Student: The target is a bacterial DUF7660 domain-containing protein: MGDRLFEVLEAVQDEASFVGFAELLAADRRSADSLAITLDGFQGEWANQSIADFLEAASAWATSSSFGELPGPKPSNPWQAFALFLWAGRIYE

The starting binder is an antibody Fv: VH: EVQLVQSGAEVKKPGESLKISCKGSGYRFENLQIGWVRQMPGKGLEWMGMIVPYFSETRYSPSFQGQVTISADKSITTAYLQWSSLKASDTAMYYCARFKFRFKNKKPPPWGQGTLVTVSS VL: DIVMTQTPLSSPVTLGQPASISCRSSQSLVNPLLGTGLSWLQQRPGQPPRLLIYKVSNRLSGVPDRFSGSGAGTDFTLKISRVEAEDVGVYYCMQSYRGTVTFGGGTKVEIK

Predicted starting complex, target first:
């Protein structure tokens, strides 16, 4: 399920595609509200449920990865970098 | 819950290539930070590096940068550790493990059972 | 790279007596966002390691309360208040300060 949303993230290149991703991410968060929290602390695909946890996770990822500059797929543009920041808020532990 | 199962023991000769695997089962494998740890016979633990499969972000310990390749295949929930040319000094037990930098609960992160790699003439 | 120095190398103890293991990092492990990135691992003979304590003093589920961690900045201690037979093994400190990991050299706890 995360594959489809992450594919949208990979296509982010400008303000419009970034906002589109953010809207899908918000809808994904809302869909998860109906799911039970698992023993490992996930609610659906979300590792983080509160606004505070979301922001902490995104910030921790940005600090730990130098905002994704470490080896691997690097953001090719700042809009994609922001999308990855939001993604980390969803899944980073 | 999430379990990490590693490929079986390997007996190899110097100069050969090798790719060992760490297969996750259960929920959320692709969101995890999976690291590789070497333990040479009778020695302590050495962190080799890690990958987050969703981001394809790989980090290496300076001691292992350029010495091994860490990779993942999300479609089969598997992380890999790979050598292009083994040395006798690569003889060791290799563990994969989930590494966490934020703890929202007290559930222990999983470790694989280990893969023994023996490199000898 | 952060160096973790662990003492003693070996800690033979009488059953029921305390054990104390020290760990020193080459730089502060305090992360303003995440707290202090110091953990303790246990490796029983023939088994993979397992995490006992994270963020200096927080025990994982299933870790007996005879295990306690303390310290600040660069100096940390793991104590076992009364060593039991199942506590035999090697203990490692581990730093996870900014997305990299290093281990201490290990301390073997054994029954004398």
């Amino acid at each position: 399920m995360g594959d489809r949303l992450f594919e949208v993230l990979e296509a982010v290149q400008d303000e419009a595609s970034f906002v589109g991703f953010a809207e899908l991410l918000a809808a994904d968060r809302r869909s998860a509200d109906s799911l039970a929290i698992t023993l490992d602390g996930f609610q659906g695909e979300w590792a983080n449920q509160s606004i505070a946890d979301f922001l902490e996770a995104a910030s921790a990822w940005a600090t730990s990865s130098s905002f994704g500059e470490l080896p691997g797929p690097k953001p090719s543009n700042p809009w994609q970098a922001f999308a990855l920041f939001l993604w980390a808020g969803r899944i980073y532990e | 819950e999430v379990q990490l199962v590693q490929s079986g023991a390997e007996v190899k000769k110097p100069g050969e290539s090798l790719k060992i695997s760490c297969k996750g089962s259960g929920y959320r494998f692709e969101n995890l930070q999976i690291g590789w740890v070497r333990q040479m016979p009778g020695k302590g633990l050495e962190w080799m590096g890690m990958i987050v499969p969703y981001f394809s972000e790989t980090r290496y310990s300076p001691s292992f940068q350029g010495q091994v390749t860490i990779s993942a295949d999300k479609s089969i929930t598997t992380a890999y550790l790979q050598w292009s040319s083994l040395k006798a000094s690569d003889t060791a037990m290799y563990y994969c493990a989930r590494f966490k930098f934020r703890f929202k609960n007290k559930k222990p992160p999983p470790w694989g059972q280990g893969t023994l790699v023996t490199v000898s003439s | 790279d952060i160096v973790m120095t662990q003492t003693p190398l070996s800690s033979p103890v009488t059953l029921g007596q305390p054990a104390s293991i020290s760990c020193r990092s080459s730089q502060s492990l305090v992360n303003p966002l995440l707290g202090t990135g110091l953990s303790w691992l246990q490796q029983r003979p023939g088994q993979p390691p397992r995490l006992l304590i994270y963020k200096v003093s927080n025990r994982l589920s299933g870790v007996p309360d005879r295990f306690s961690g303390s310290g600040a900045g660069t100096d940390f201690t793991l104590k076992i208040s009364r060593v039991e037979a199942e506590d035999v093994g090697v203990y490692y400190c581990m730093q996870s300060y900014r997305g990299t990991v290093t281990f201490g050299g290990g301390t073997k706890v054994e029954i004398k």

How does it sit on the target?

Tutor: All structures and outcomes here are computed, not measured. H: and L: mark the binder's heavy and light chains, each numbered sequentially; target residues have no prefix.

In CDR-H3, H:Arg98, H:Lys100, H:Arg102 and H:Lys104 form salt bridges across an acidic patch of Asp53, Glu56 and Glu93. In CDR-H2, H:Tyr54 and H:Phe55 cover hydrophobic helix residues around Trp87. H:Arg28 in CDR-H1 pairs with Glu45, and the light chain rests along the helix from Glu56 to Thr63.

Student: Does H:p.Lys104His + L:p.Leu34Ile improve predicted binding, or is it a liability?

Tutor: Neither; it's about neutral. H:His104 gives up lysine's salt bridge to Asp53 but still touches it and hydrogen-bonds to Asn48, which may compensate. In CDR-L1, L:Ile34 only grazes Ala60, where leucine packed. The start remains the working design.

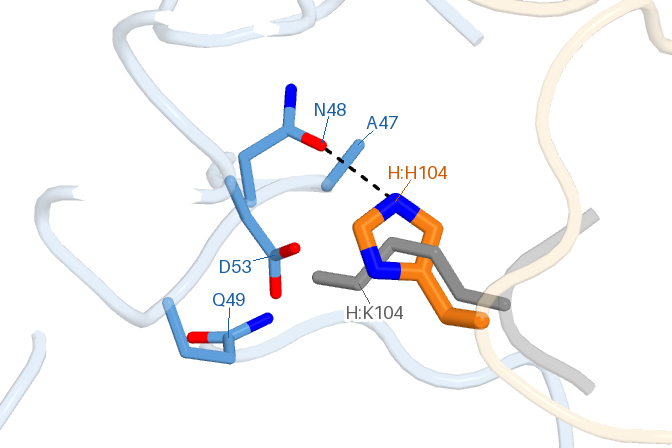
H:p.Lys104His beside target Asn48 and Asp53, with the old side chain gray, the new one orange and target residues blue. Here and below, any dashes link polar atoms that lie close in one sampled model; the text goes by what most predictions agree on, which may be fewer bonds.

Student: Describe the predicted effect of H:p.Asn31Ser + H:p.Tyr54Pro.

Tutor: Improvement. H:Pro54 loses tyrosine's contacts with Gly2 and Phe6 but lies against Trp87 and Ile91, while H:31 moves from Ile91 to Phe42. A compact nonpolar ring may suit that hydrophobic surface, though either replacement could be responsible. Both carry forward.

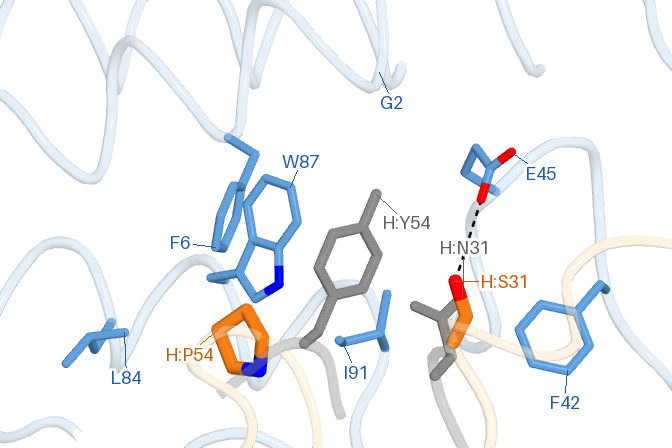
H:p.Asn31Ser + H:p.Tyr54Pro with target Phe6, Phe42, Trp87 and Ile91.

Student: Would H:p.Phe101Met + L:p.Leu34Glu be an upgrade?

Tutor: No, a predicted downgrade. H:Met101 loses the backbone hydrogen bond to Glu93. L:Glu34 keeps leucine's contact with Ala60 but not Glu56, perhaps because the two acids repel.

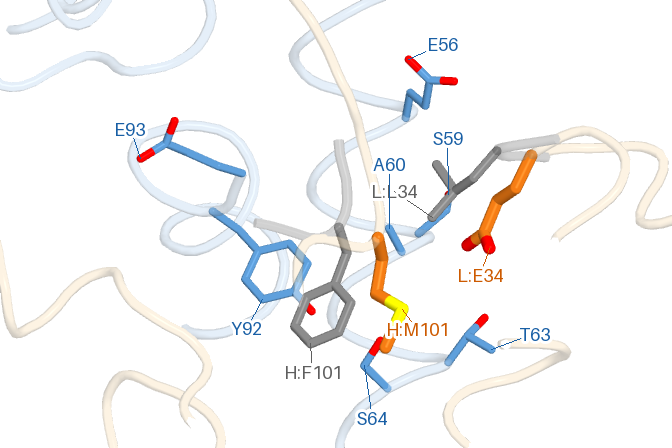
H:p.Phe101Met + L:p.Leu34Glu with target Glu56, Ala60 and Glu93.

Student: Evaluate H:p.Glu57Arg + H:p.Lys107Arg: better binder, worse or equivalent?

Tutor: Better, as modelled. H:Arg57 trades a hydrogen bond to Trp61 for the stretch from Pro71 to Pro73, bonding to its backbone. In CDR-H3, H:Arg107 bonds to the backbone of Leu39, which lysine hardly reached. Arginine's reach and hydrogen-bond donors plausibly suit exposed carbonyls. Both join the working design.

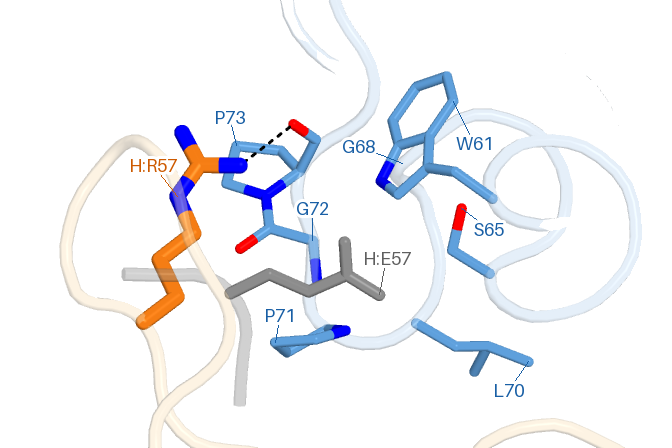
H:p.Glu57Arg with target Trp61, Pro71, Gly72 and Pro73.

Student: Does H:p.Ser31Tyr + H:p.Phe101Tyr reduce the hold on the target?

Tutor: Yes, the predicted hold is reduced. Yet H:Tyr31 adds hydrogen bonds to Asp3 and Glu45, and H:Tyr101 keeps the backbone bond to Glu93, so the local contacts don't explain it. Elsewhere, H:Lys104 loses its salt bridge to Asp53, which may contribute.

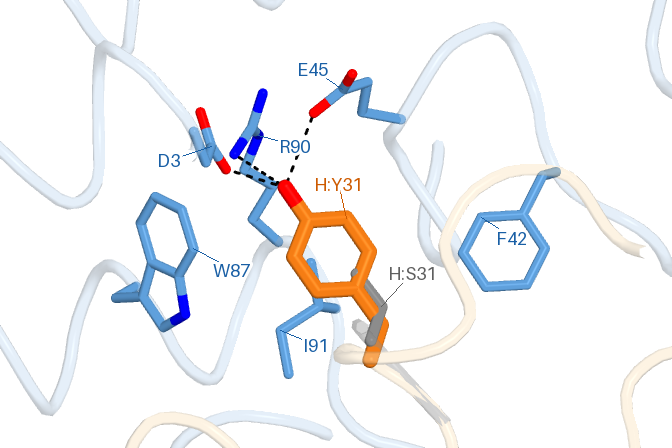
H:p.Ser31Tyr with target Asp3, Glu45, Trp87 and Ile91.

Student: Is H:p.Pro53Ala + H:p.Arg98Asp + H:p.Phe101Tyr + L:p.Leu34Phe an improvement or a liability?

Tutor: A large predicted liability. H:Asp98 loses arginine's salt bridge to Glu93, H:Tyr101 loses the backbone bond to the same residue, and H:Ala53 leaves Ile91. The pose shifts, with L:Phe34 now against Ser59 and Thr63. The blame can't be assigned to any single replacement.

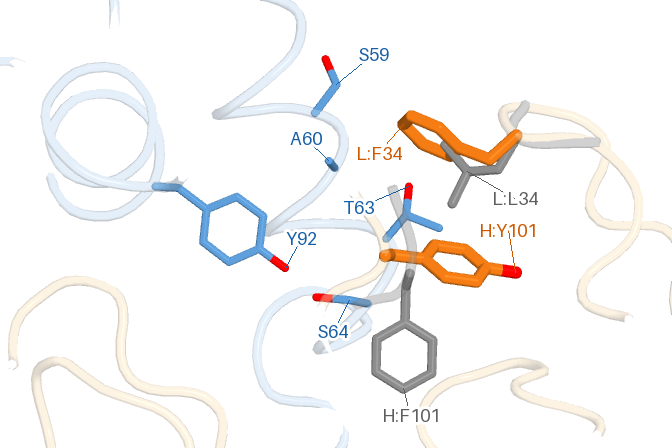
H:p.Phe101Tyr + L:p.Leu34Phe with target Ser59, Thr63 and Tyr92, the old binder overlaid on the new pose.

Student: What is expected from H:p.Leu32Lys + H:p.Lys100Asp?

Tutor: Parity, roughly. H:Asp100 gives up the salt bridge to Glu93, but the binder shifts and H:32 leaves Phe42 for Glu93. H:Ser31 also hydrogen-bonds there, so CDR-H1 may be making up for CDR-H3's loss. The working design stays unchanged.

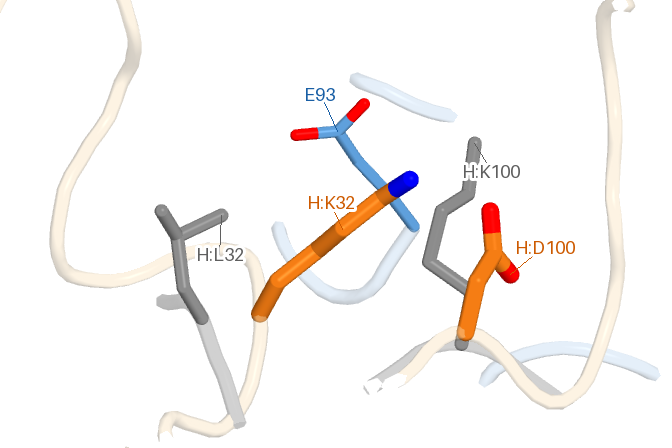
H:p.Leu32Lys + H:p.Lys100Asp with target Glu93, the old binder overlaid on the new pose.

Student: Suppose someone swaps in H:p.Val52Phe + H:p.Arg57Asp + H:p.Lys100Glu. Is that an upgrade?

Tutor: Yes, a computed upgrade. Where valine touched Pro71, H:Phe52 nestles against Trp61, Ile91 and Tyr92, a plausible home for an aromatic ring. H:Asp57 leaves the Pro71 stretch for Ser65. H:Glu100 loses Glu93, but the pose shifts and H:Ser31 again bonds to that residue. All three carry forward.

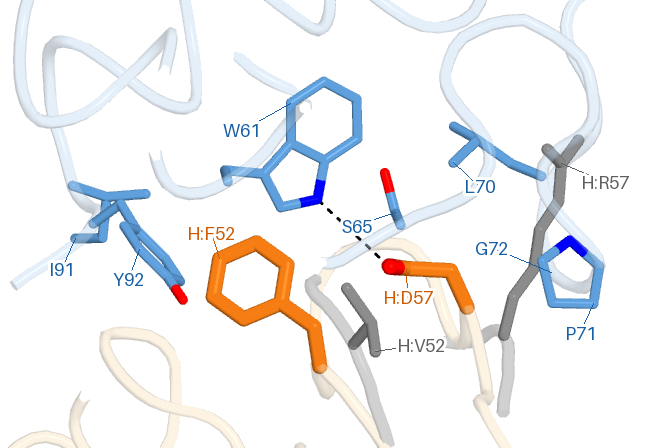
H:p.Val52Phe + H:p.Arg57Asp with target Trp61, Ser65, Ile91 and Tyr92, the old binder overlaid on the new pose.

Student: Is H:p.Arg28Phe + L:p.Arg98Tyr better, worse or equivalent?

Tutor: A far worse binder, by prediction. H:Phe28 still touches Phe42, but a phenyl ring cannot reproduce the salt bridges to Asp40 and Glu45 or the bond to Gly44's backbone. H:Ser31 also lets go of Glu93. In CDR-L3, L:Tyr98 keeps Thr63 and adds Ser64, apparently too little compensation.

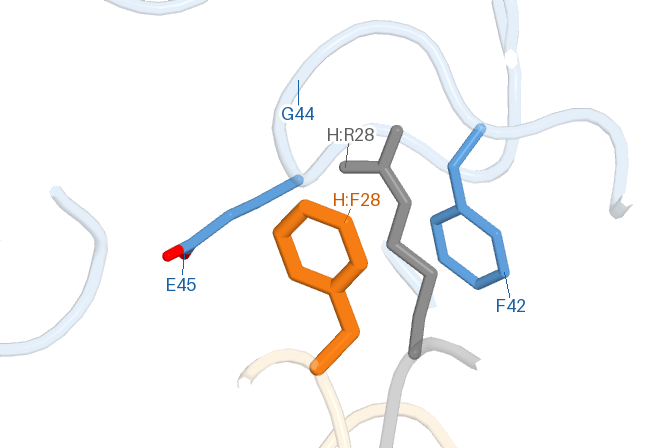
H:p.Arg28Phe with target Phe42, Gly44 and Glu45, the old binder overlaid on the new pose.

Student: Does H:p.Arg28His + H:p.Ser56Arg + H:p.Arg107Glu loosen the hold?

Tutor: Yes, the modelled hold is weaker. H:His28 hydrogen-bonds to Asp40 but lacks arginine's salt bridges, and H:Ser31 loses Glu93. Those losses seem to outweigh H:Arg56's new salt bridge to Glu10 and H:Glu107's contact with Leu39.

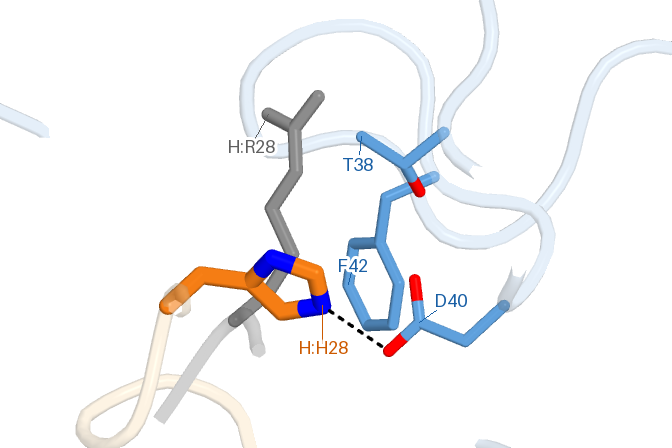
H:p.Arg28His with target Asp40 and Phe42, the old binder overlaid on the new pose.

Student: Does H:p.Arg102Asp + L:p.Arg98Lys help binding, or is it a liability?

Tutor: It's a severe predicted liability. The binder can't be placed reliably, so there are no new contacts to read. H:Arg102 had paired with Glu56 and bonded to Asn48 and the backbones of Asp53, Tyr92 and Glu93, while L:Arg98 touched Thr63. Aspartate is probably repelled by that acidic patch, though its effect isn't isolated.

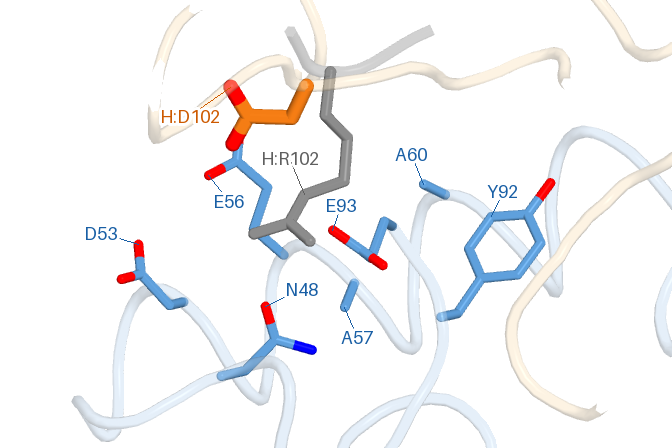
H:p.Arg102Asp with target Asn48, Asp53, Glu56 and Glu93.

Student: Give a verdict on the computed effect of H:p.Leu32Tyr + H:p.Gln33His + H:p.Arg59Ser + H:p.Phe99Ile.

Tutor: Improvement. In CDR-H1, H:Tyr32 stays against Glu93, while H:His33 keeps glutamine's bond to Tyr92 and now rests on Ser64, bonding to its backbone. H:Ser59 gives up Ser65, and H:99 makes no lasting contact either way. H:Met50 gains Ser64 and H:Phe55 gains Phe67, suggesting a snugger fit overall. All four enter the working design.

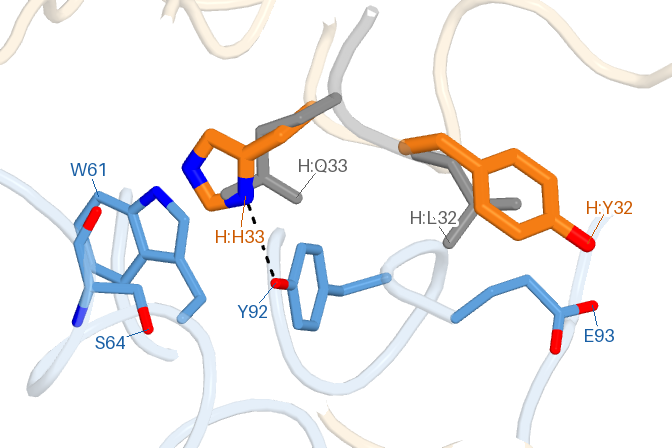
H:p.Leu32Tyr + H:p.Gln33His with target Ser64, Tyr92 and Glu93.

Student: Would swapping in H:p.His33Asp + H:p.Ser59Arg + H:p.Ile99Phe be an upgrade?

Tutor: No, a downgrade is predicted. H:Asp33 keeps the bond to Tyr92 but loses Ser64, as does H:Met50. The restored H:Arg59 bonds to Ser64, and H:Phe99 stays off the target. Histidine's ring may supply packing that aspartate cannot.

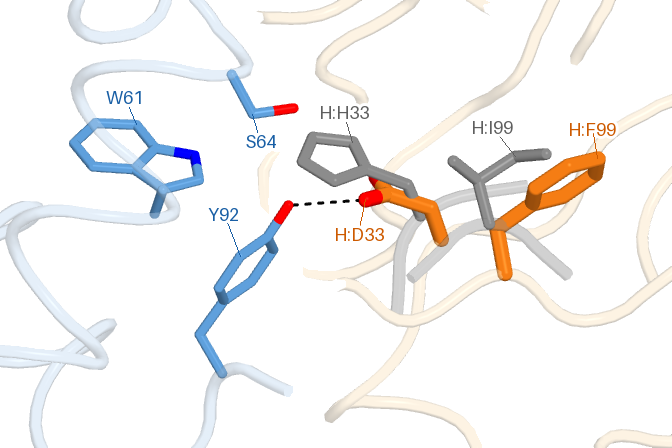
H:p.His33Asp + H:p.Ile99Phe with target Trp61, Ser64 and Tyr92.

Student: Evaluate H:p.Arg28Thr + H:p.Phe52Ile: better, worse or equivalent?

Tutor: Far worse in the predictions. H:Thr28 retains Phe42 but loses Asp40 and Gly44. H:Ile52 touches Ser65 instead of Trp61, Ile91 and Tyr92. A charge pair and aromatic packing disappear together, and either could matter.

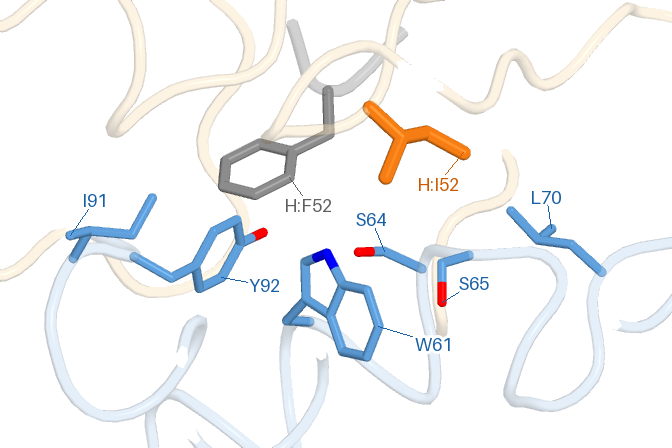
H:p.Phe52Ile with target Trp61, Ser65, Ile91 and Tyr92.

Student: Does H:p.Phe55Ile + H:p.Phe101Ile weaken the hold?

Tutor: Yes, the expected hold drops sharply. H:Ile55 keeps Phe6, Trp61 and Leu84 but loses Phe67 and Trp87, probably being too small to span that hydrophobic cluster. H:101 also moves from Ser64 to Tyr92 and may share the blame.

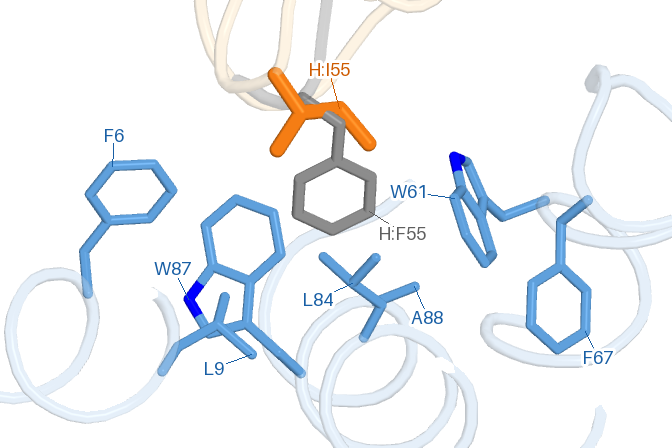
H:p.Phe55Ile with target Phe6, Trp61, Phe67, Leu84 and Trp87.

Student: Does H:p.Pro54Ala + H:p.Asp57Gly improve binding, or is it a liability?

Tutor: It's a liability, as modelled. H:Ala54 merely brushes Phe6 and Ile91, as proline did. H:Gly57 loses aspartate's hydrogen bonds to Trp61 and Ser65 and its contact with Phe67. Both replacements may also make CDR-H2 floppier.

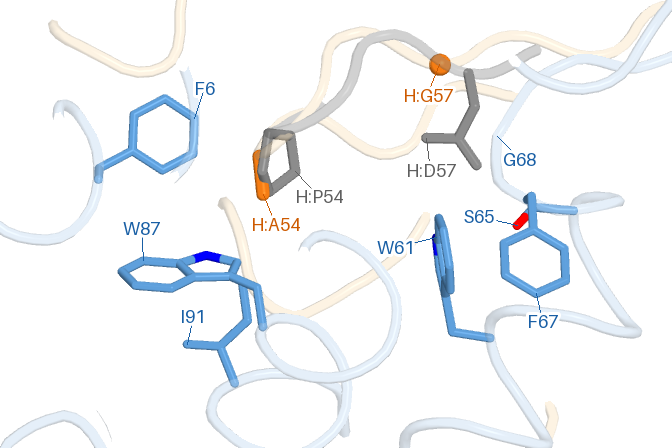
H:p.Pro54Ala + H:p.Asp57Gly with target Phe6, Trp61, Ser65 and Phe67.

Student: Sum up the predicted effect of H:p.Phe52Leu + L:p.Arg98Phe.

Tutor: Decline, and a steep one. H:Leu52 keeps Trp61 and Tyr92 but misses Ile91. L:Phe98 still meets Thr63 but cannot form the salt bridge that arginine makes with Glu69 in the working design. Hydrophobic contact alone seems insufficient at one or both sites.

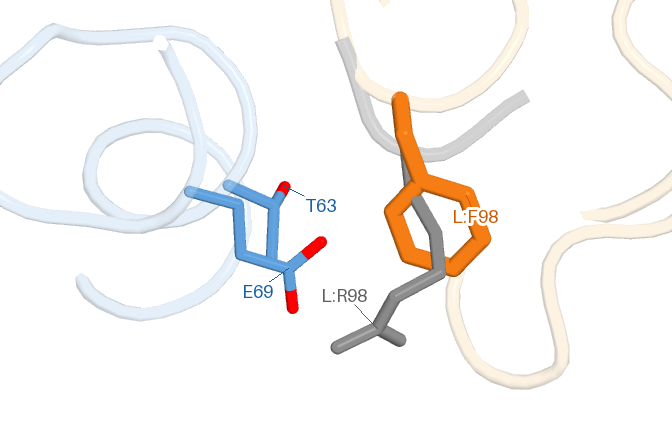
L:p.Arg98Phe with target Thr63 and Glu69.

Student: Suppose H:p.Phe52Tyr + H:p.Phe55Ser + L:p.Gly99Ala goes in. Is that an upgrade?

Tutor: No, a large computed downgrade. Small, polar H:Ser55 retains only Leu84 from the hydrophobic cluster, and H:Tyr52 loses Ile91. In CDR-L3, L:Ala99 settles against Ser64 and Leu70, which glycine only skimmed, but that apparently cannot offset the lost packing.

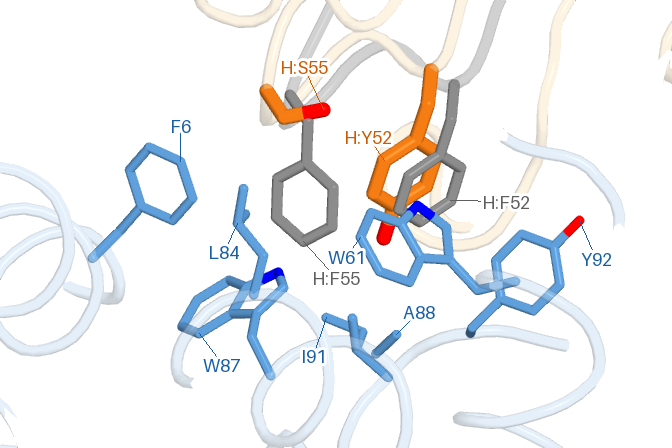
H:p.Phe52Tyr + H:p.Phe55Ser with target Trp61, Leu84, Trp87 and Ile91.

Student: Which design is best overall?

Tutor: The working design that gained H:p.Leu32Tyr + H:p.Gln33His + H:p.Arg59Ser + H:p.Phe99Ile. It also carries H:Ser31, H:Phe52, H:Pro54, H:Asp57, H:Glu100 and H:Arg107. It is predicted to bind far better than the start, with a confidently modelled interface.

Its sequence is: VH: EVQLVQSGAEVKKPGESLKISCKGSGYRFESYHIGWVRQMPGKGLEWMGMIFPPFSDTSYSPSFQGQVTISADKSITTAYLQWSSLKASDTAMYYCARIEFRFKNKRPPPWGQGTLVTVSS VL: DIVMTQTPLSSPVTLGQPASISCRSSQSLVNPLLGTGLSWLQQRPGQPPRLLIYKVSNRLSGVPDRFSGSGAGTDFTLKISRVEAEDVGVYYCMQSYRGTVTFGGGTKVEIK

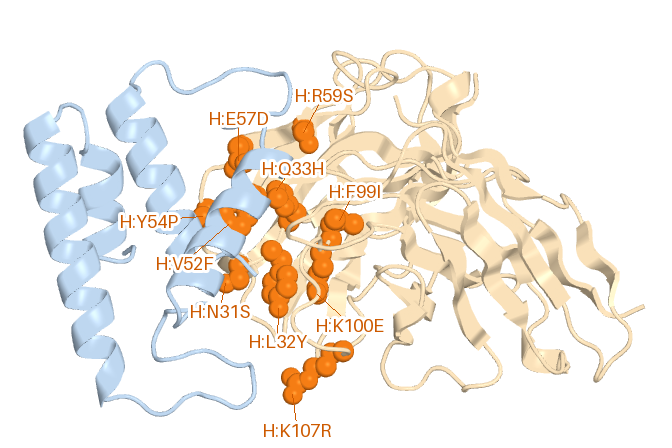
The whole final complex, with the target pale blue, the binder pale orange and side chains that differ from the start as orange spheres.

Student: What does this target want from a binder?

Tutor: The replacements come in groups, so individual roles are inferred. The predictions favor phenylalanine at H:52 and H:55, covering the hydrophobic surface around Trp61, Trp87 and Ile91. They favor arginine at H:28, H:102 and L:98, facing Asp40, Glu56 and Glu69 respectively. They also favor compact hydrogen-bonding residues: H:Ser31 by Ile91 and Glu93, H:His33 by Ser64 and Tyr92, and H:Asp57 by Trp61 and Ser65.

Not every starting salt bridge is needed, since H:100 accepts an acid when CDR-H1 takes up Glu93. But every design that replaces H:Phe52, H:Phe55, H:Phe101 or one of those three arginines fares worse. The predictions therefore argue against shrinking those rings, making them more polar or giving up those arginines, even for new contacts elsewhere.